Scientist: The target is a tRNA-binding protein from Gemmatimonadota: MPPLKPPVDLSTFRALDIRVGTVLEAGLLEGTRKPFLALEVEFGEGVGTLKSAAQLTRRYDGGSLAGRSVLAVVNLPPLHLPGFTSQCLVLGLVNPHDPGDVVLVAPDGRAANAGGADAGEASGATAPEPGWPLG

The starting minibinder is: MSEKEKALMEKLREAIEEADELGSKEQLAEAFKKAGVSELDVDPEVVASYFFNQAQRLGGDNPSKEDYLDVLEAAEEDVEDFIEYLEENQ

Predicted complex (target, then binder):
């Protein structure tokens, strides 16, 4: 397990613009030394659709990612890669014993199901929509 | 690429490939300075900041030479934009 990072101010965390997005497309990115998937992610009105390169090939492919909700930082400078520009940073949990092994961060599935009419809940709560900010 | 642009890219590649340690922005700036990027009117700290910030998105807190080489290759594919970025930030 990696050591604890140095302390930061809360303002450092609040400066990141992190949003829920929906993966529209995903596929293998060619030309990079590390294996990446190239994603198109929809963040709703205001942010729109952004592209992302993410090291997700160990557990995911285009078929398994299309339609999925992800969290991403949307206010970073562009990342320029051979043949591709990544416009947001999709959040992942990195295996400390195998850095190529990454698990997506996503909205809580129980909360999303509780918002549906067929979830057995009478509440009017809905799943997070594209563009919902991390609080 | 112009002759100046080719010379810059060659100096950047040489610095990345020859350095012993490139795990920090400061180490990268020193490597670029030693490679002579200042002779081409490039501020070693500006270009090091660009490379380090880009490469951290690939390799985390301590980017590898491989991460920096991917950033370099991307810059070579659109060298005009890369040079424009450097000029605007110096």

Colleague: All structures and binding changes here are computational predictions, and none is confirmed by measurement.

Scientist: Taking the starting binder as the reference, would the design with R57->F + D67->Q bind the target more weakly or more strongly?

Colleague: Far more weakly, the prediction says. In the reference, R57 on helix 3 lies against target L76 and L79 and hydrogen-bonds to the backbone of target P77, while D67 on helix 4 forms a salt bridge with target K34. The new design cannot be placed reliably on the target, so its contacts offer no explanation, and either edit could be responsible.

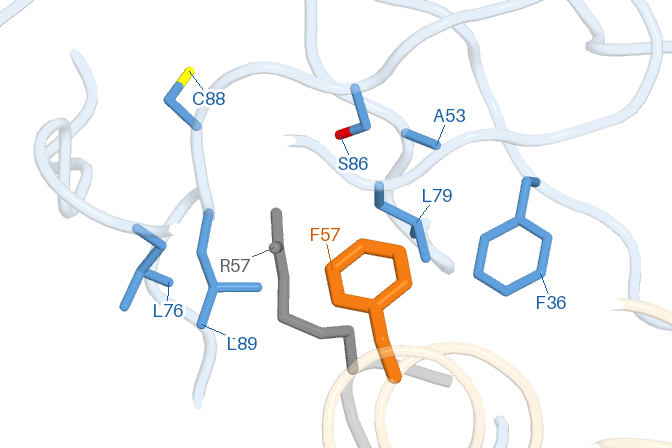
Binder edit R57->F near target L76 and L79, with the old side chain gray, the new one orange and target residues blue. The close-ups each come from a single predicted structure, whose polar contacts are dashed; the text follows the consensus of the predictions, so the two can differ.

Scientist: Compare Y50->F + A74->D with the reference: which binds more tightly?

Colleague: The reference, by a wide predicted margin. Its Y50 on helix 3 only grazes target H80, but A74 on helix 4 nestles against target H80, L81 and P82. Burying a charged aspartate there is plausibly costly, although the edits come together and the design yields no trustworthy bound structure.

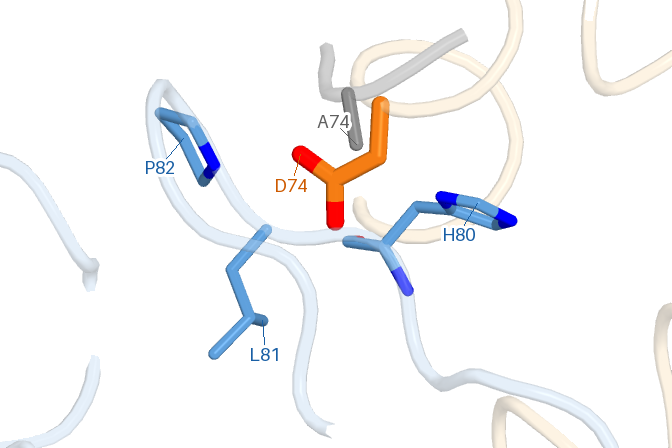
Binder edit A74->D beside target H80, L81 and P82.

Scientist: How would you sort D67->E + E73->A: stronger binder, weaker binder, or no change?

Colleague: Weaker binder, as modelled. Both edits are on helix 4. The longer E67 pairs with target R33 as well as K34, but A73 gives up the glutamate's salt bridge to R33. Binder L69 and D70 also lose contacts with that arginine, so the new charge pair apparently cannot make up for the old arrangement.

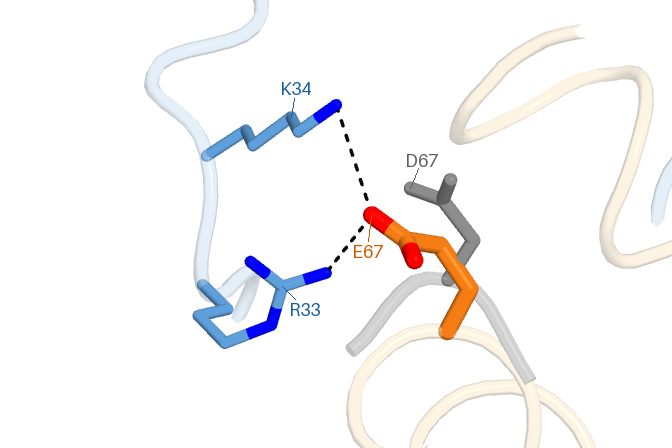
Binder edit D67->E with target R33 and K34.

Scientist: What happens to affinity when R57->V is introduced into the binder?

Colleague: Predicted affinity falls. Valine still touches target L79, but loses the contact with L76 and the hydrogen bond to the P77 backbone. A short, branched side chain probably lacks the reach to cover this hydrophobic patch.

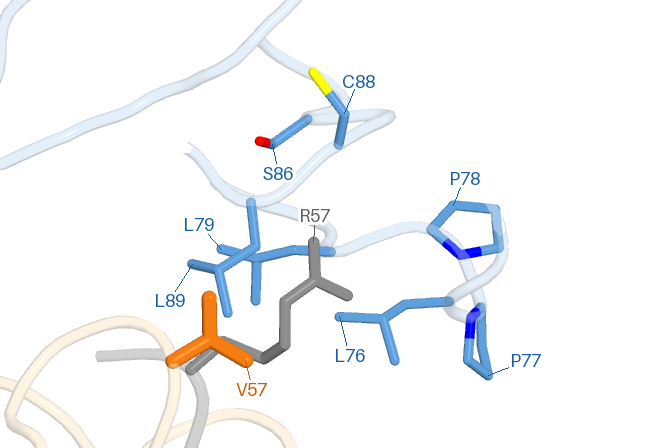
Binder edit R57->V near target L76, P77 and L79.

Scientist: Does binding get worse or better with D70->Y + A74->L?

Colleague: Much worse, by the prediction. On helix 4, Y70 keeps the hydrogen bond to the backbone of target R33, but loses the salt bridge and the contact with target T32. L74 meets the same residues as alanine did. Elsewhere, binder Y85 picks up target P77, while binder Q54, L58 and E66 lose contacts with target H80, L81 and R33, respectively. Lost charge and added bulk may both contribute.

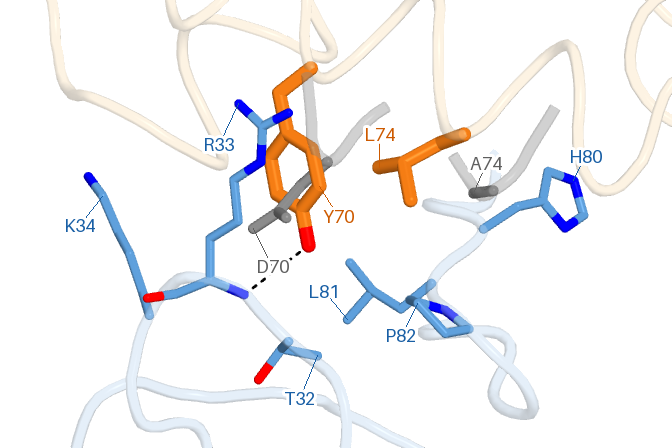
Binder edits D70->Y + A74->L with target T32, R33, H80, L81 and P82.

Scientist: Does G59->E leave binding intact?

Colleague: No, it is expected to impair binding. G59 on helix 3 hardly reaches target K34, and glutamate forms a salt bridge with it. The neighbours shift, though: binder D67 gains a bridge to target R33, E73 trades its own for contact with target P82, and L69 and D70 lose contacts with R33. That disturbance seems to outweigh the added attraction.

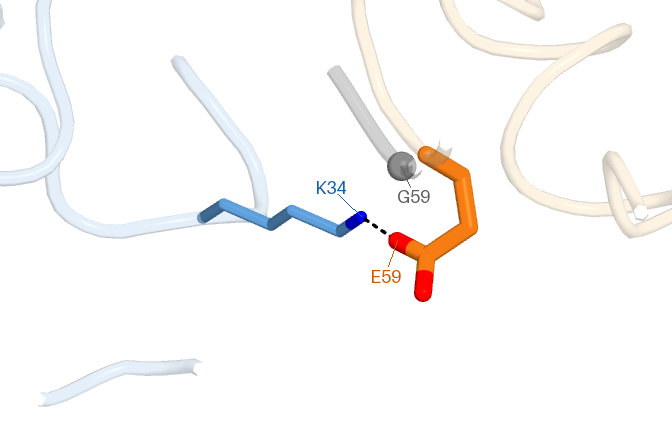
Binder edit G59->E beside target K34.

Scientist: Would the L58->D design bind more weakly than the reference, or more strongly?

Colleague: More weakly, according to the model. L58 on helix 3 rests against target F36 and L81, and its backbone hydrogen-bonds to target K34. Aspartate keeps that bond and touches K34 and F36, but loses L81. Among other shifts, binder R57 lets go of target L76 and P77. A carboxylate is probably a poor match for this greasy surface, even with a lysine nearby.

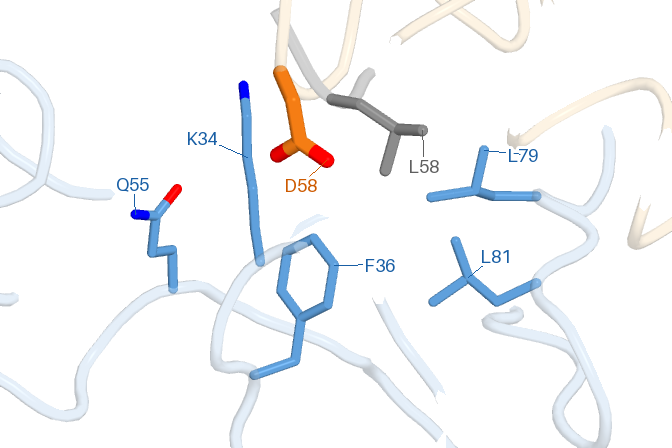
Binder edit L58->D among target K34, F36 and L81.

Scientist: Between L58->K + E73->Q and the reference, which holds the target more tightly?

Colleague: The reference does, and the computed gap is large. No dependable bound arrangement emerges, so only chemistry can suggest why. Lysine puts a charge where leucine met target F36 and L81, and glutamine removes the charge that paired with target R33. Their effects cannot be separated here.

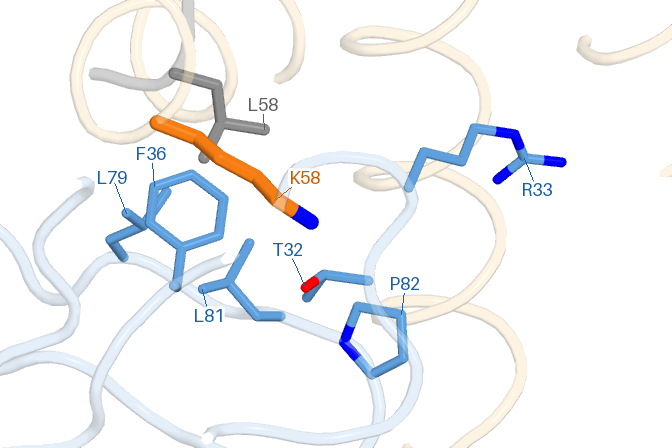
Binder edit L58->K, laid onto the reference's pose, near target F36, L79 and L81.

Scientist: Is Y50->T + L69->D a stronger binder, a weaker binder, or no change?

Colleague: A weaker binder, in the prediction. T50 loses the tyrosine's faint contact with target H80, and binder Q54 loses its hydrogen bond to that residue's backbone. On helix 4, D69 lies against target R33 as leucine did, without gaining a salt bridge. Loosening around H80 or losing the nonpolar side chain beside R33 could each explain it.

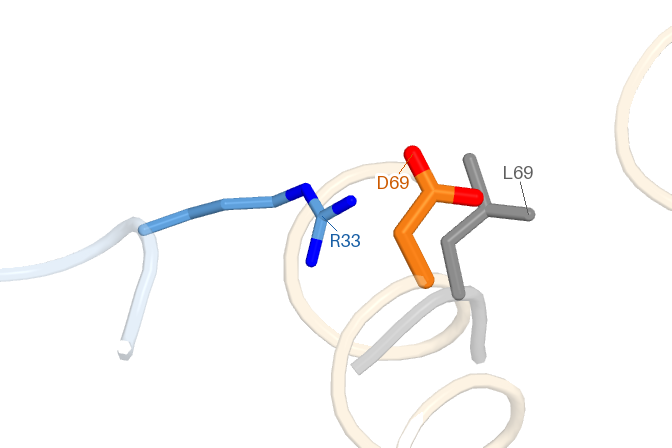
Binder edit L69->D beside target R33.

Scientist: What does Q54->Y do to affinity?

Colleague: Modelled affinity holds about steady. Q54 on helix 3 hydrogen-bonds to the backbone of target P78 and H80 and leans on L79. Tyrosine keeps the P78 and L79 contacts but drops the H80 bond, and binder A74 slips off target P82. Gains elsewhere, including a hydrogen bond from binder R57 to the backbone of target S86, may compensate. The reference stays as it is.

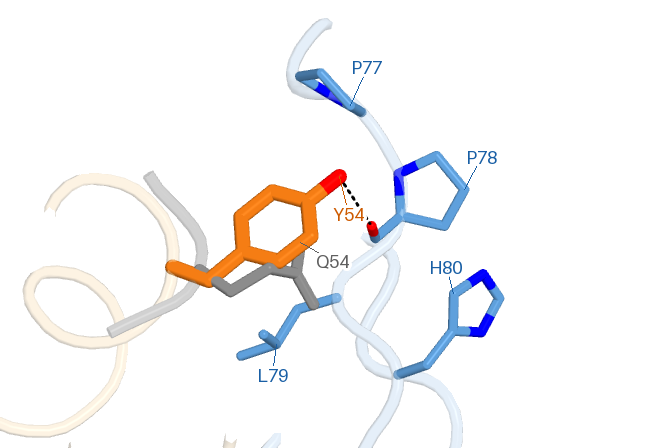
Binder edit Q54->Y with target P78, L79 and H80.

Scientist: Can you tell me whether binding gets worse or better with E66->D + L69->M?

Colleague: Better, as predicted, and this design becomes the reference. Both helix 4 positions touch target R33 before and after, but D66 adds a salt bridge to it. The shorter acid may place its charge more suitably, while flexible methionine may fit well along the arginine's side chain. Neither edit appears alone, so the credit belongs to the pair.

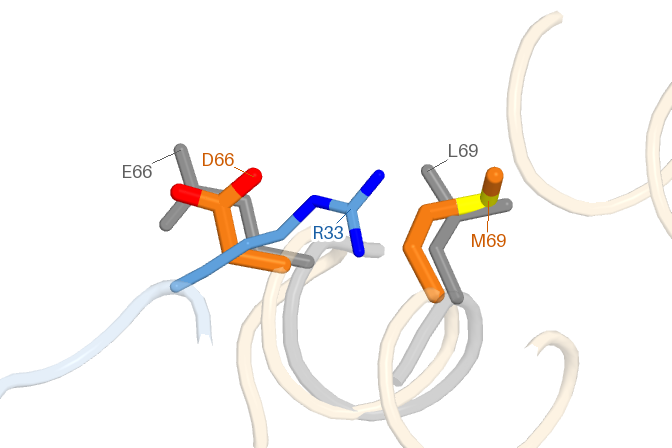
Binder edits E66->D + L69->M around target R33.

Scientist: On that new reference, does D67->E leave binding intact?

Colleague: No, it impairs predicted binding. E67 keeps the salt bridge to target K34 and also presses against it, but binder L58 loses its backbone hydrogen bond to K34, and binder D66 its bridge to target R33. The charge is unchanged, so the extra length is the likely problem.

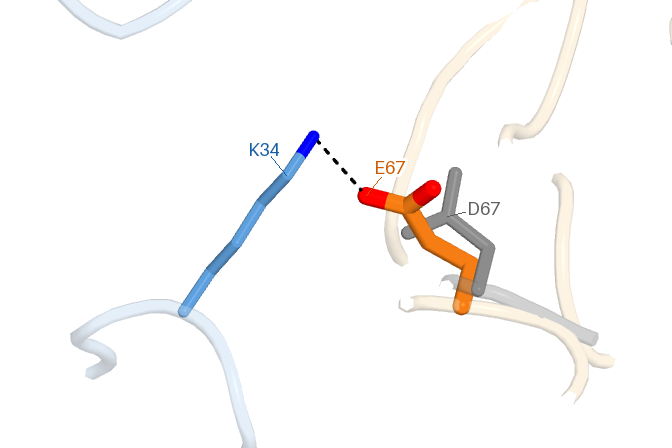
Binder edit D67->E beside target K34.

Scientist: Would R57->Y make binding weaker than in the reference, or stronger?

Colleague: Stronger, the model indicates, so Y57 joins D66 and M69 in the reference. Like arginine, tyrosine covers target L76 and L79 and hydrogen-bonds to the P77 backbone, so the contacts alone do not explain the gain. Perhaps a rigid ring suits the leucines better than a flexible, charged chain, while its hydroxyl can still donate a hydrogen bond.

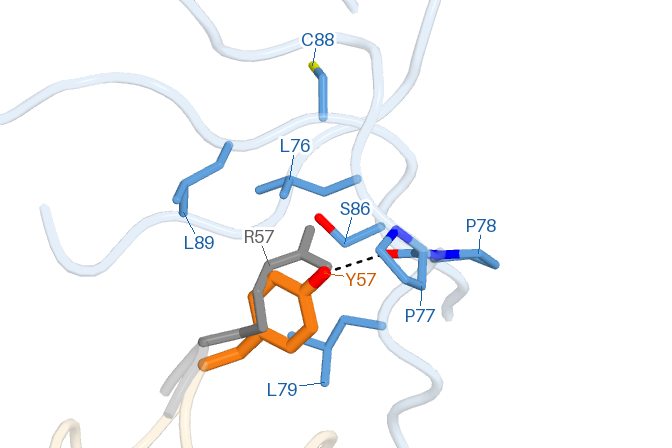
Binder edit R57->Y near target L76, P77 and L79.

Scientist: Set E77->K against the updated reference: which binds more tightly?

Colleague: The reference is predicted to. Binder E77 on helix 4 sits against target P82 and hydrogen-bonds to the backbone of G83, whereas lysine merely brushes G83. Binder L58, M69 and D70 also lose contact with target L81, R33 and T32, respectively. Glutamate probably anchors this edge by accepting a backbone hydrogen bond, which lysine's side chain cannot do.

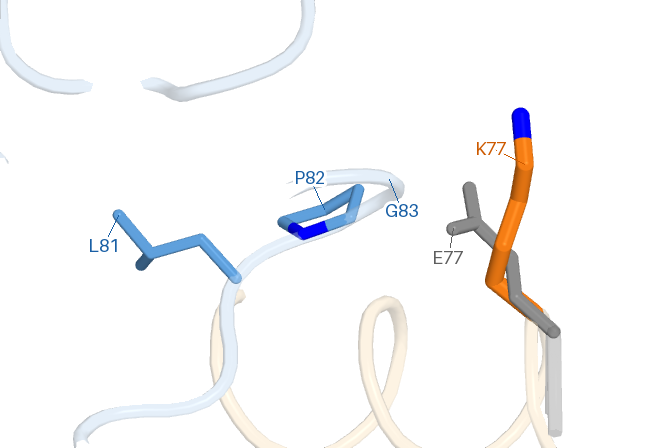
Binder edit E77->K with target L81, P82 and G83.

Scientist: Where does E73->A belong on its own: stronger, weaker, or no change?

Colleague: With the weaker binders, by computation. The salt bridge to target R33 disappears, leaving alanine only skimming target P82, and binder A74 loses its contact with that proline. E73 thus seems to matter even with other acids around R33.

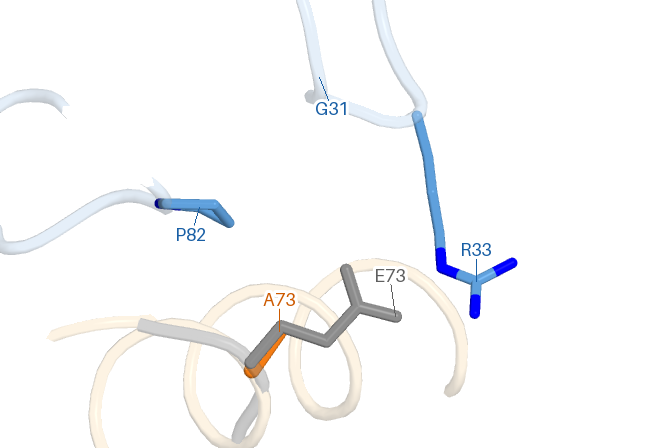
Binder edit E73->A near target G31, R33 and P82.

Scientist: What happens to affinity with A29->L?

Colleague: It is expected to stay about level. Position 29 is on binder helix 2, and neither alanine nor leucine makes lasting contact with the target, so the added hydrophobic surface presumably has nothing to bind. The edit is not carried forward.

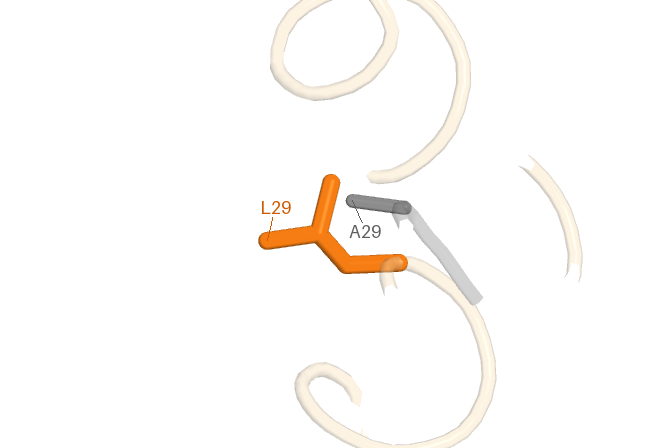
Binder edit A29->L, with no target residue close enough to draw.

Scientist: Is binding worse or better with E76->M + D78->S?

Colleague: Worse, in the model. Binder position 76 is on helix 4 and position 78 is in a loop, and neither engages the target steadily before or after, so the contacts do not account for this. Removing acids might reduce attraction to a positively charged site, or unsettle binder E77 between them, but that is conjecture.

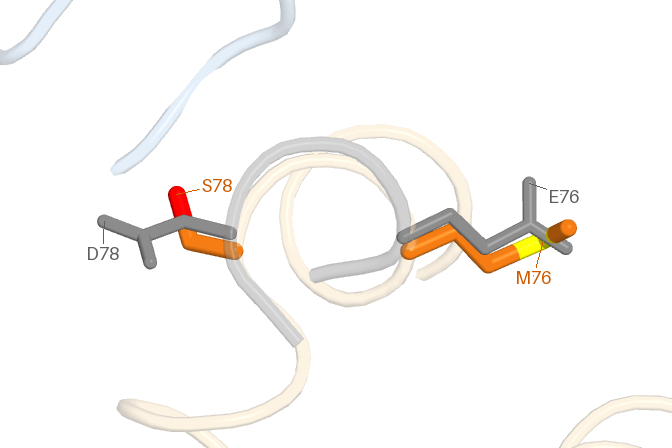
Binder edits E76->M + D78->S, with no target residue near enough to show.

Scientist: Does F52->Y + D78->S leave binding intact?

Colleague: Yes, predicted binding is essentially untouched, and the reference is retained. Neither position 52 on helix 3 nor position 78 has a steady target contact, old or new, although binder M69 and D70 come away from target R33 and T32, respectively. Since D78->S is tolerated here, suspicion in the previous design leans toward E76->M, unless F52->Y masks a cost.

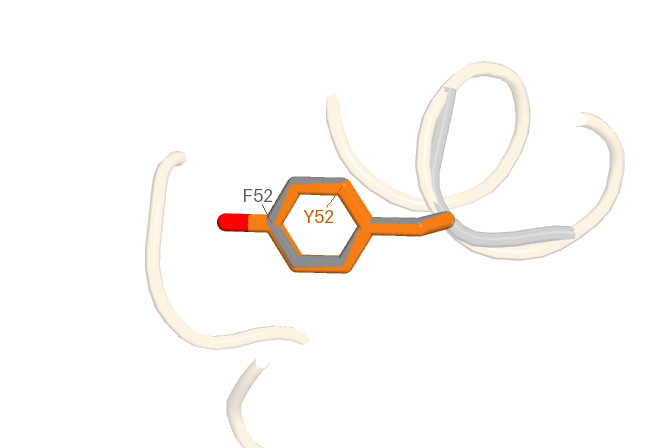
Binder edit F52->Y, with no target residue within drawing range.

Scientist: Which design is best overall?

Colleague: The one carrying R57->Y + E66->D + L69->M. It is predicted to bind far better than the starting minibinder, with a confidently modelled interface. Its sequence is: MSEKEKALMEKLREAIEEADELGSKEQLAEAFKKAGVSELDVDPEVVASYFFNQAQYLGGDNPSKDDYMDVLEAAEEDVEDFIEYLEENQ

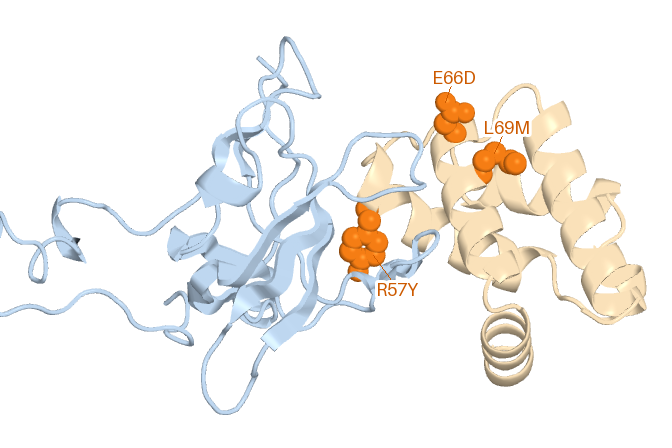
The whole final complex, with the target pale blue, the binder pale orange and side chains that differ from the start as orange spheres.

Scientist: So what does this target want from a binder?

Colleague: The predictions favor hydrophobic packing and backbone hydrogen bonds from helix 3, with well-placed acids on helix 4. On helix 3, position 57 does best with tyrosine, which spans target L76 and L79 and bonds to the P77 backbone. Position 58 favors leucine against target F36 and L81, and position 54 accepts glutamine or tyrosine along the target backbone.

On helix 4, they favor D66, D70 and E73 around target R33, with M69 alongside, and the short D67 paired with target K34. Small A74 fits against target H80, L81 and P82, and E77 holds the backbone of target G83.

The predictions argue against shortening the side chain at binder position 57, putting a charge at 58, lengthening 67, removing the acid at 73 or reversing the charge at 77. Bulk at 70 and bulk or charge at 74 also look risky, though that evidence comes only from paired edits. An extra salt bridge, as at position 59, is not favored when it comes at the expense of the existing contacts around target R33.